Client: How does a binder grip a site where oily side chains sit among acidic and basic ones? My target is a bacterial DUF2087 domain-containing protein.

Target sequence: MSKTPKIEYYLKDGKIETFPSKRKKIIIVLEYLITKFEMNKKYAEKEINEILNNNHLFDNPLLLRRELIDNKYLSRTSDGKAYWRI

Starting minibinder: DELVERLLRLIPEPVTASSLLEMKAIIKRLSRERIVEVLKRALRKVKGNEKLEKRYFDKIAFIIEKAGGDEVLAEVEGAMSPAQRERLLRRLRA

Structure prediction before any mutation:
């Protein structure tokens, strides 16, 4: 139903095709993306980027990683050597 | 030229696969000097306007990353206030 915000609106073939500009819609996309990461696991930046690149269509892992960190879905060390799901 | 103006028009557009892939294709065809020109024009346009900056900076960061990273950033730093530079760096270093 078009009334509920739905992740499928932002996907093509299971991958993010559109990144929205409004916060409520951004959260829908980030909630989908965080499911691709395991709890209790440390990731290098390259591993984060590989997971993101497998799940979106516009070669901008930097944007997605920043949004996941800024919205408290991921955390990282200050030097960027380790990332983890919150 | 046409590619410079097209890249400029894409910066405030929504983030979609088609728009970012088109931007990548244009970046590959432009010299670094022309990419720096685009970035300086975009940064000048948003100077003093935080709403417009928010609309622009994700794409500006994308262009910087795809065109050469720190070398390109250094060439455009003078077009930003110190506060804008810090906000842009945060996007580039997440």
């Amino acid at each position: 139903m078009s009334k509920t915000p739905k992740i499928e609106y932002y996907l093509k073939d299971g991958k993010i095709e559109t990144f929205p500009s409004k916060r409520k819609k951004i959260i829908i996309v980030l909630e989908y993306l965080i499911t691709k990461f395991e709890m209790n696991k440390k990731y290098a930046e390259k591993e984060i980027n590989e997971i993101l690149n497998n799940n979106h269509l516009f070669d901008n892992p930097l944007l997605l990683r920043r949004e996941l960190i800024d919205n408290k879905y991921l955390s990282r060390t200050s030097d960027g050597k380790a990332y983890w799901r919150i | 030229d046409e590619l410079v103006e097209r890249l400029l028009r894409l910066i405030p557009e929504p983030v979609t696969a088609s728009s970012l892939l088109e931007m990548k294709a244009i970046i590959k065809r432009l010299s670094r000097e022309r990419i720096v020109e685009v970035l300086k024009r975009a940064l000048r346009k948003v100077k003093g306007n935080e709403k417009l900056e928010k609309r622009y900076f994700d794409k500006i960061a994308f262009i910087i990353e795809k065109a050469g990273g720190d070398e390109v950033l250094a060439e455009v730093e003078g077009a930003m206030s110190p506060a804008q530079r810090e906000r842009l760096l945060r996007r580039l270093r997440a």

Consultant: It has to cover the oily surface while leaving charged groups with partners or water. The structures and outcomes here are all predictions, with no affinity measurements behind them. Each round builds on the running best, initially your starting design.

Client: What does D58->G do in binder helix 4?

Consultant: Predicted affinity falls. Aspartate rests against target L63 and forms a salt bridge with target R66, while glycine makes no lasting contact. Binder R90 also replaces R91 against target R66. Lost packing or a floppier helix could be responsible.

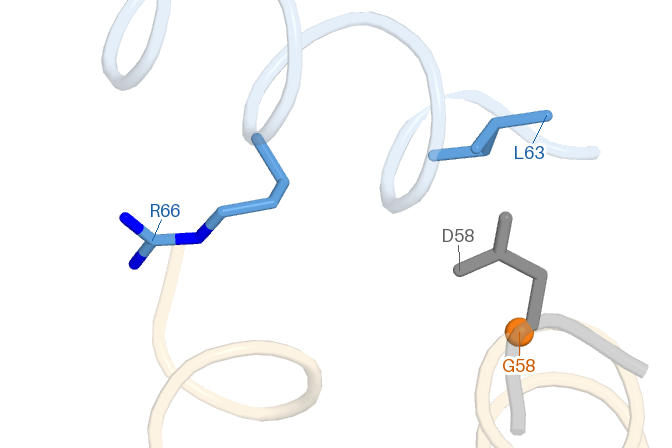
D58->G beside target L63 and R66, with the old side chain gray, the new one orange and target residues blue. The close-ups each come from a single predicted structure, whose polar contacts are dashed; a bond that most other predictions lack is treated as absent in the text.

Client: And F62->V in helix 4 with R90->A in helix 6?

Consultant: The modelled interaction gets much weaker. Binder F62 lay against target N60, and R90 only grazed target R66; the variant has no reliable placement. Losing the ring may matter, but the swaps aren't separated.

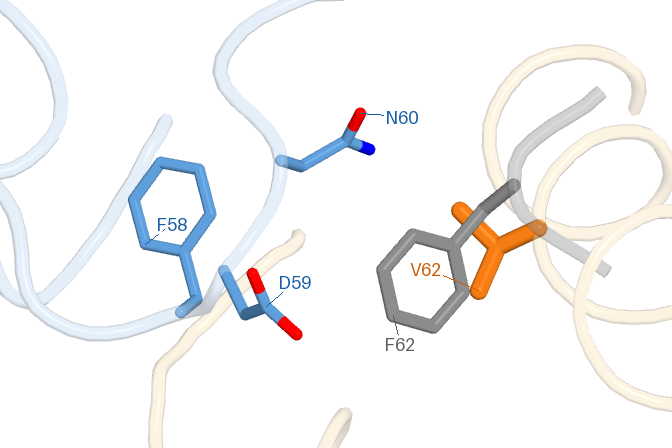
F62->V near target F58, D59 and N60.

Client: What about E65->D in helix 4 and V76->A in helix 5?

Consultant: Predicted affinity rises, and both enter the running best. The shorter acid still touches target L62, while binder position 76 has no persistent target contact either way. The contacts don't explain the gain.

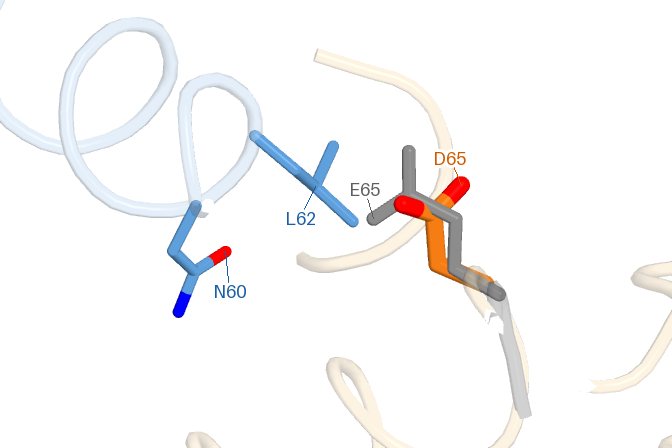
E65->D near target N60 and L62.

Client: How does V15->I fare in the binder's loop?

Consultant: The modelled interaction gets stronger, so I15 stays. It keeps valine's backbone hydrogen bond to target F19 and its packing against target F19 and F58. The extra carbon also reaches target L63, probably filling this oily patch better.

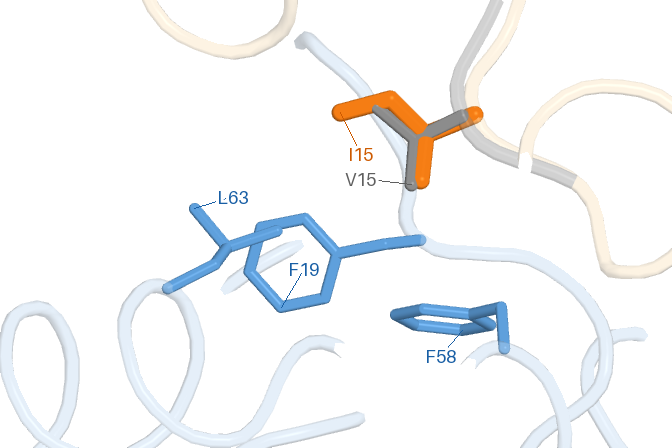
V15->I among target F19, F58 and L63.

Client: What follows from I15->N with A17->V in helix 2?

Consultant: Predicted affinity falls sharply, and no dependable binding arrangement emerges. Binder I15 and A17 bonded backbone to backbone with target F19 and E17, respectively. Polar asparagine may suit the oily patch poorly, or branched valine may crowd the pairing.

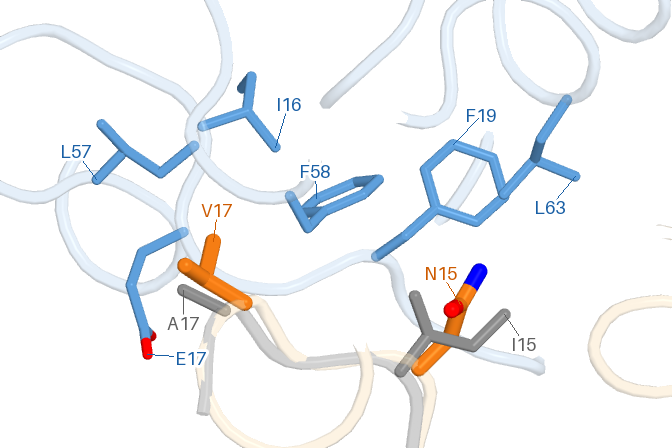
I15->N and A17->V overlaid on the earlier pose, near target E17, F19, L57 and F58.

Client: And F62->H alone?

Consultant: The modelled interaction becomes far weaker, leaving the binder's position uncertain. Histidine is aromatic too, but smaller and more polar, so the spot against target N60 seems to prefer phenylalanine's broad, nonpolar ring.

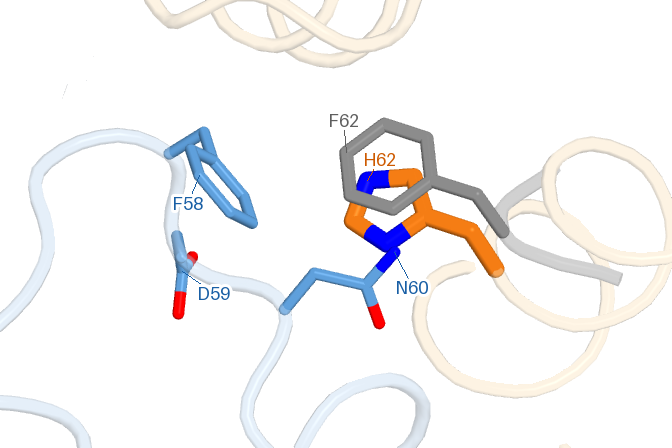
F62->H beside target F58, D59 and N60.

Client: What about A17->S with D58->A?

Consultant: Predicted affinity holds about level, and neither is kept. Serine preserves the backbone pairing and adds hydrogen bonding to target E17. Alanine loses the bridge to target R66 and only brushes target L63, while binder R90 gains a bridge to target D70. Gains and losses may cancel.

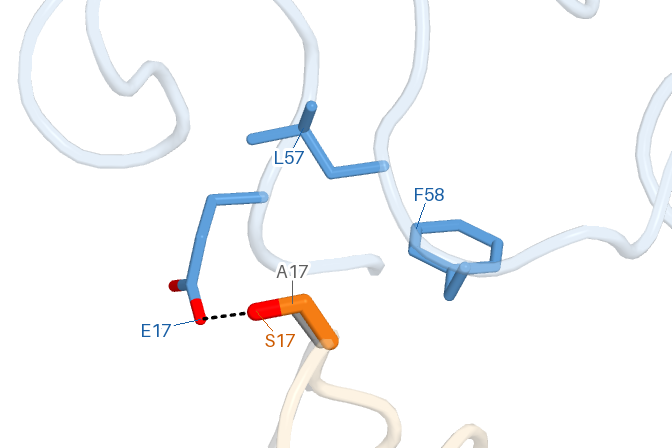
A17->S beside target E17, L57 and F58.

Client: What does A94->I do at the binder's tail?

Consultant: The modelled interaction is essentially unchanged, so alanine stays. Isoleucine extends packing from target R66 to R65 and I69, but gives up backbone hydrogen bonds to target R65 and Y83, apparently an even trade.

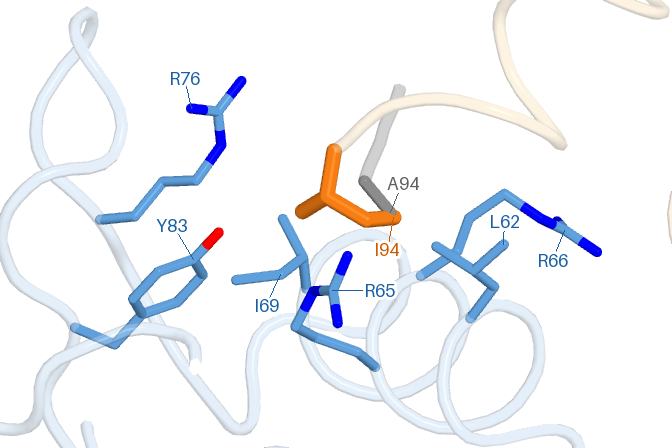
A94->I near target R65, R66, I69 and Y83.

Client: And A17->T with A94->E?

Consultant: Predicted affinity falls steeply, with no trustworthy arrangement to inspect. Threonine branches like valine and might not fit where alanine met target E17 and L57. Glutamate might disturb the tail's hold on target R65 and Y83. Either could be responsible.

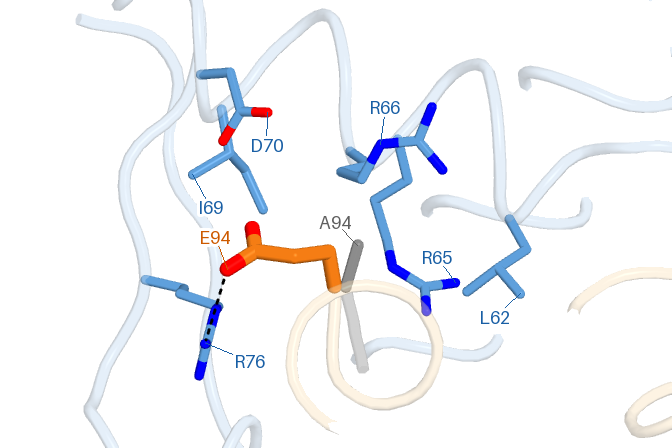
A94->E near target R65, R66, D70 and R76.

Client: How about M23->A in helix 2 with R91->Y in helix 6?

Consultant: The modelled interaction gets much weaker. Tyrosine keeps arginine's packing against target R66, removes a like-charge pairing and adds a backbone hydrogen bond, so the contacts don't account for it. Binder M23 has no stable target contact, but might support the binder's fold.

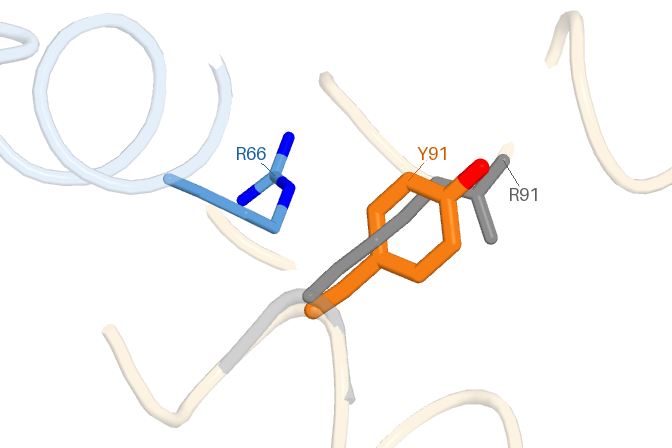
R91->Y beside target R66.

Client: What comes of I15->V with L92->V in helix 6?

Consultant: A large fall in predicted affinity. Binder position 15 loses its reach to target L63, undoing the earlier gain. Position 92 only skims target L62 before and after, though valine's poorer fit in helices could add a cost.

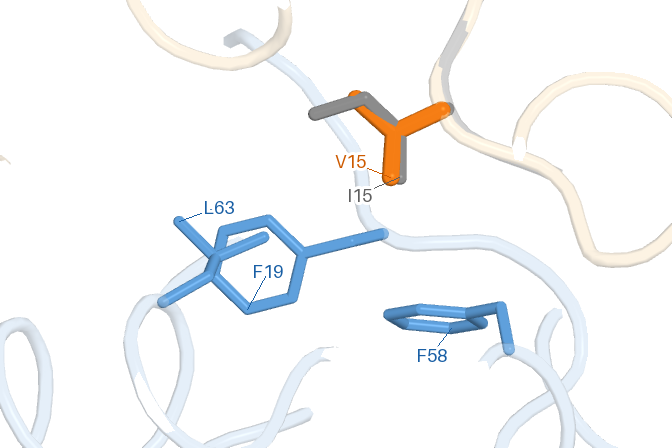
I15->V among target F19, F58 and L63.

Client: And L20->Y in helix 2 with R91->M?

Consultant: The modelled interaction weakens greatly. Tyrosine retains contact with target F58 and N60 and adds a hydrogen bond to the latter, while methionine still meets target R66. However, binder L21 loses target F58. The bulky ring may shift helix 2, though neither swap is isolated.

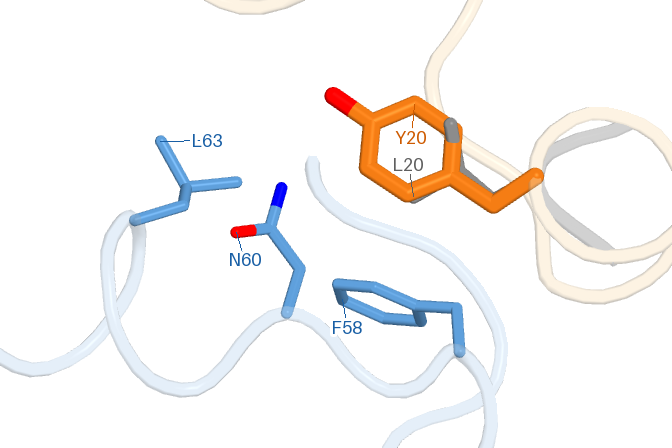
L20->Y near target F58, N60 and L63.

Client: What does D58->Y do?

Consultant: Predicted affinity falls a long way, and the binder can't be placed with confidence. Tyrosine may be too large for the space aspartate occupies beside target L63 and R66.

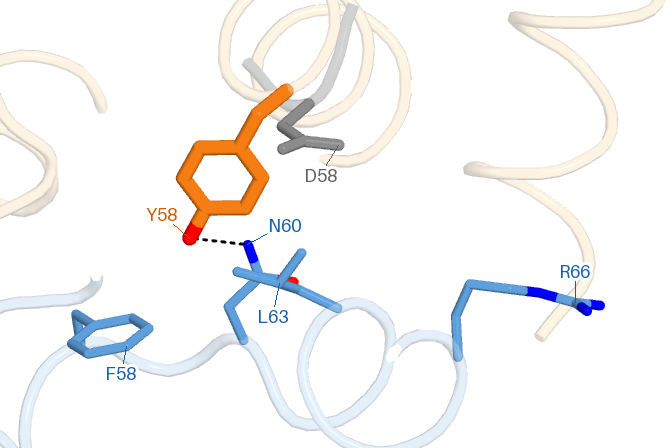
D58->Y near target F58, N60, L63 and R66.

Client: And D58->N?

Consultant: Predicted affinity hardly moves, so D58 remains. Asparagine keeps the packing against target L63, losing both the bridge to target R66 and the repulsion from target E67. Binder R90 again pairs with target D70 as binder R91 leaves target R66. The charge at position 58 therefore looks dispensable.

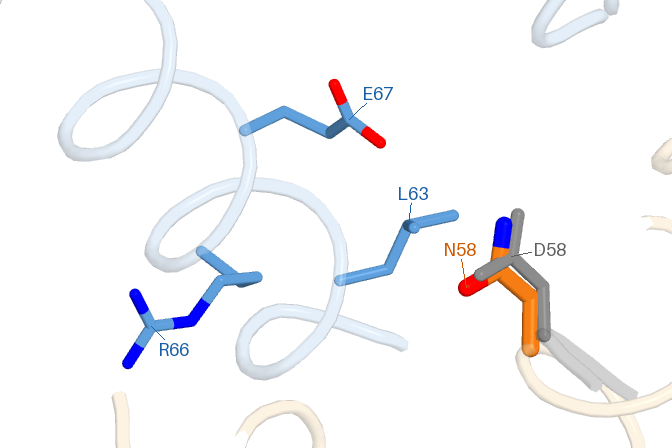
D58->N beside target L63, R66 and E67.

Client: What about L20->M with R87->K in helix 6?

Consultant: The modelled interaction gets stronger, and both join the running best. Methionine keeps target F58 but leaves target N60; position 87 has no lasting target contact before or after. Binder K54 and R90 gain salt bridges to target E67 and D70, respectively, and binder R55 hydrogen-bonds to target S21. Meanwhile, binder I15 loses target L63 and binder L21 loses target F58. The new polar contacts may outweigh that lost packing, but neither swap can take sole credit.

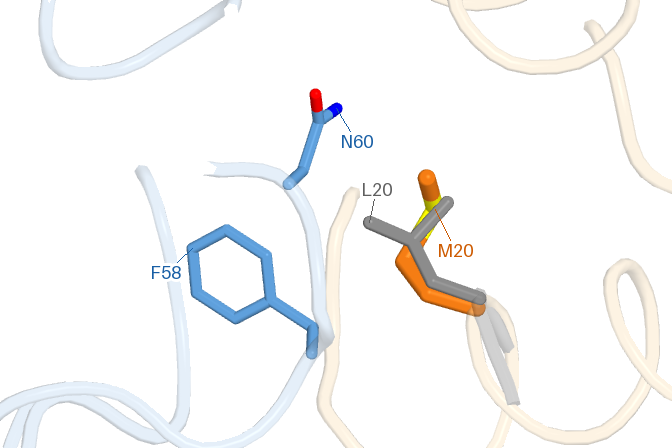
L20->M beside target F58 and N60.

Client: How does a round with T16->K in the loop and A94->L go?

Consultant: Predicted affinity stays about the same, and neither carries forward. Lysine settles against target T18, which threonine only grazed. Leucine preserves the tail's hydrogen bonds, adds another to target R76, and packs against target I69 and R76. These extra contacts bring no evident benefit.

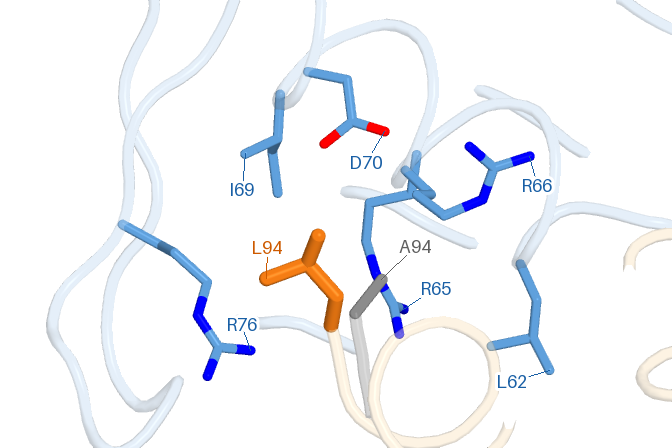
A94->L near target R65, R66, I69 and R76.

Client: And T16->K with K66->R in helix 4?

Consultant: The modelled interaction gets far weaker. Binder K16 again meets target T18. Arginine keeps lysine's salt bridge and hydrogen bond to target D59 but loses the packing there, and binder R55 lets go of target S21. Since K16 was tolerated alongside L94, arginine's broader tip is the likelier cause, though that remains an inference.

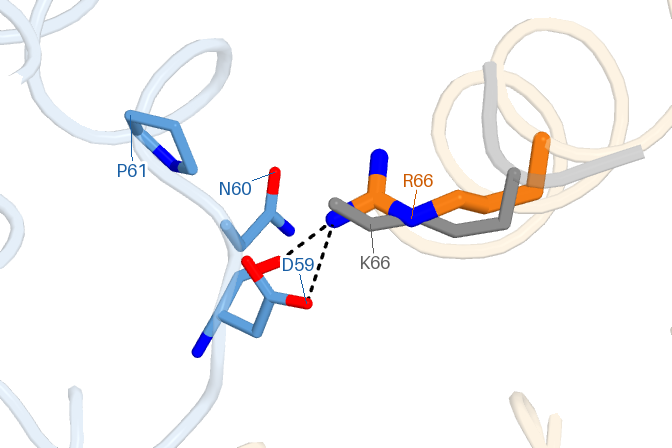
K66->R beside target D59, N60 and P61.

Client: Which design comes out best overall?

Consultant: The one carrying V15->I, L20->M, E65->D, V76->A and R87->K. Its predicted affinity is far above the starting design's, and its interface is modelled with confidence.

Final sequence: DELVERLLRLIPEPITASSMLEMKAIIKRLSRERIVEVLKRALRKVKGNEKLEKRYFDKIAFIIDKAGGDEVLAEAEGAMSPAQREKLLRRLRA

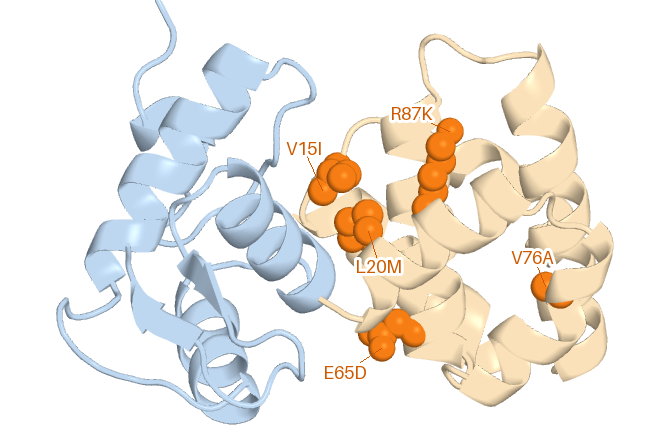
The final complex, with the target pale blue, the binder pale orange and side chains that differ from the start as orange spheres.

Client: So what does this target want from a binder?

Consultant: The predictions favor backbone pairing with target F19 and E17, supported by nonpolar packing. On the binder, that means isoleucine at 15, a small residue at 17, methionine at 20 against target F58, and phenylalanine at 62 against target N60.

Around these, they favor complementary polar groups: binder K24 and K66 at target D59, binder K54 at target E67, binder R55 at target S21, and binder R90 at target D70. Binder D65 rests on target L62, and position 58 accepts aspartate or asparagine against target L63. The tail's backbone engages target R65, R76 and Y83, with alanine sufficient at 94.

They disfavor glycine or tyrosine at binder position 58 and histidine at 62. Paired swaps cast less certain doubt on a polar residue at 15, branching at 17, tyrosine at 20, arginine at 66, and trimming M23, F62 or L92.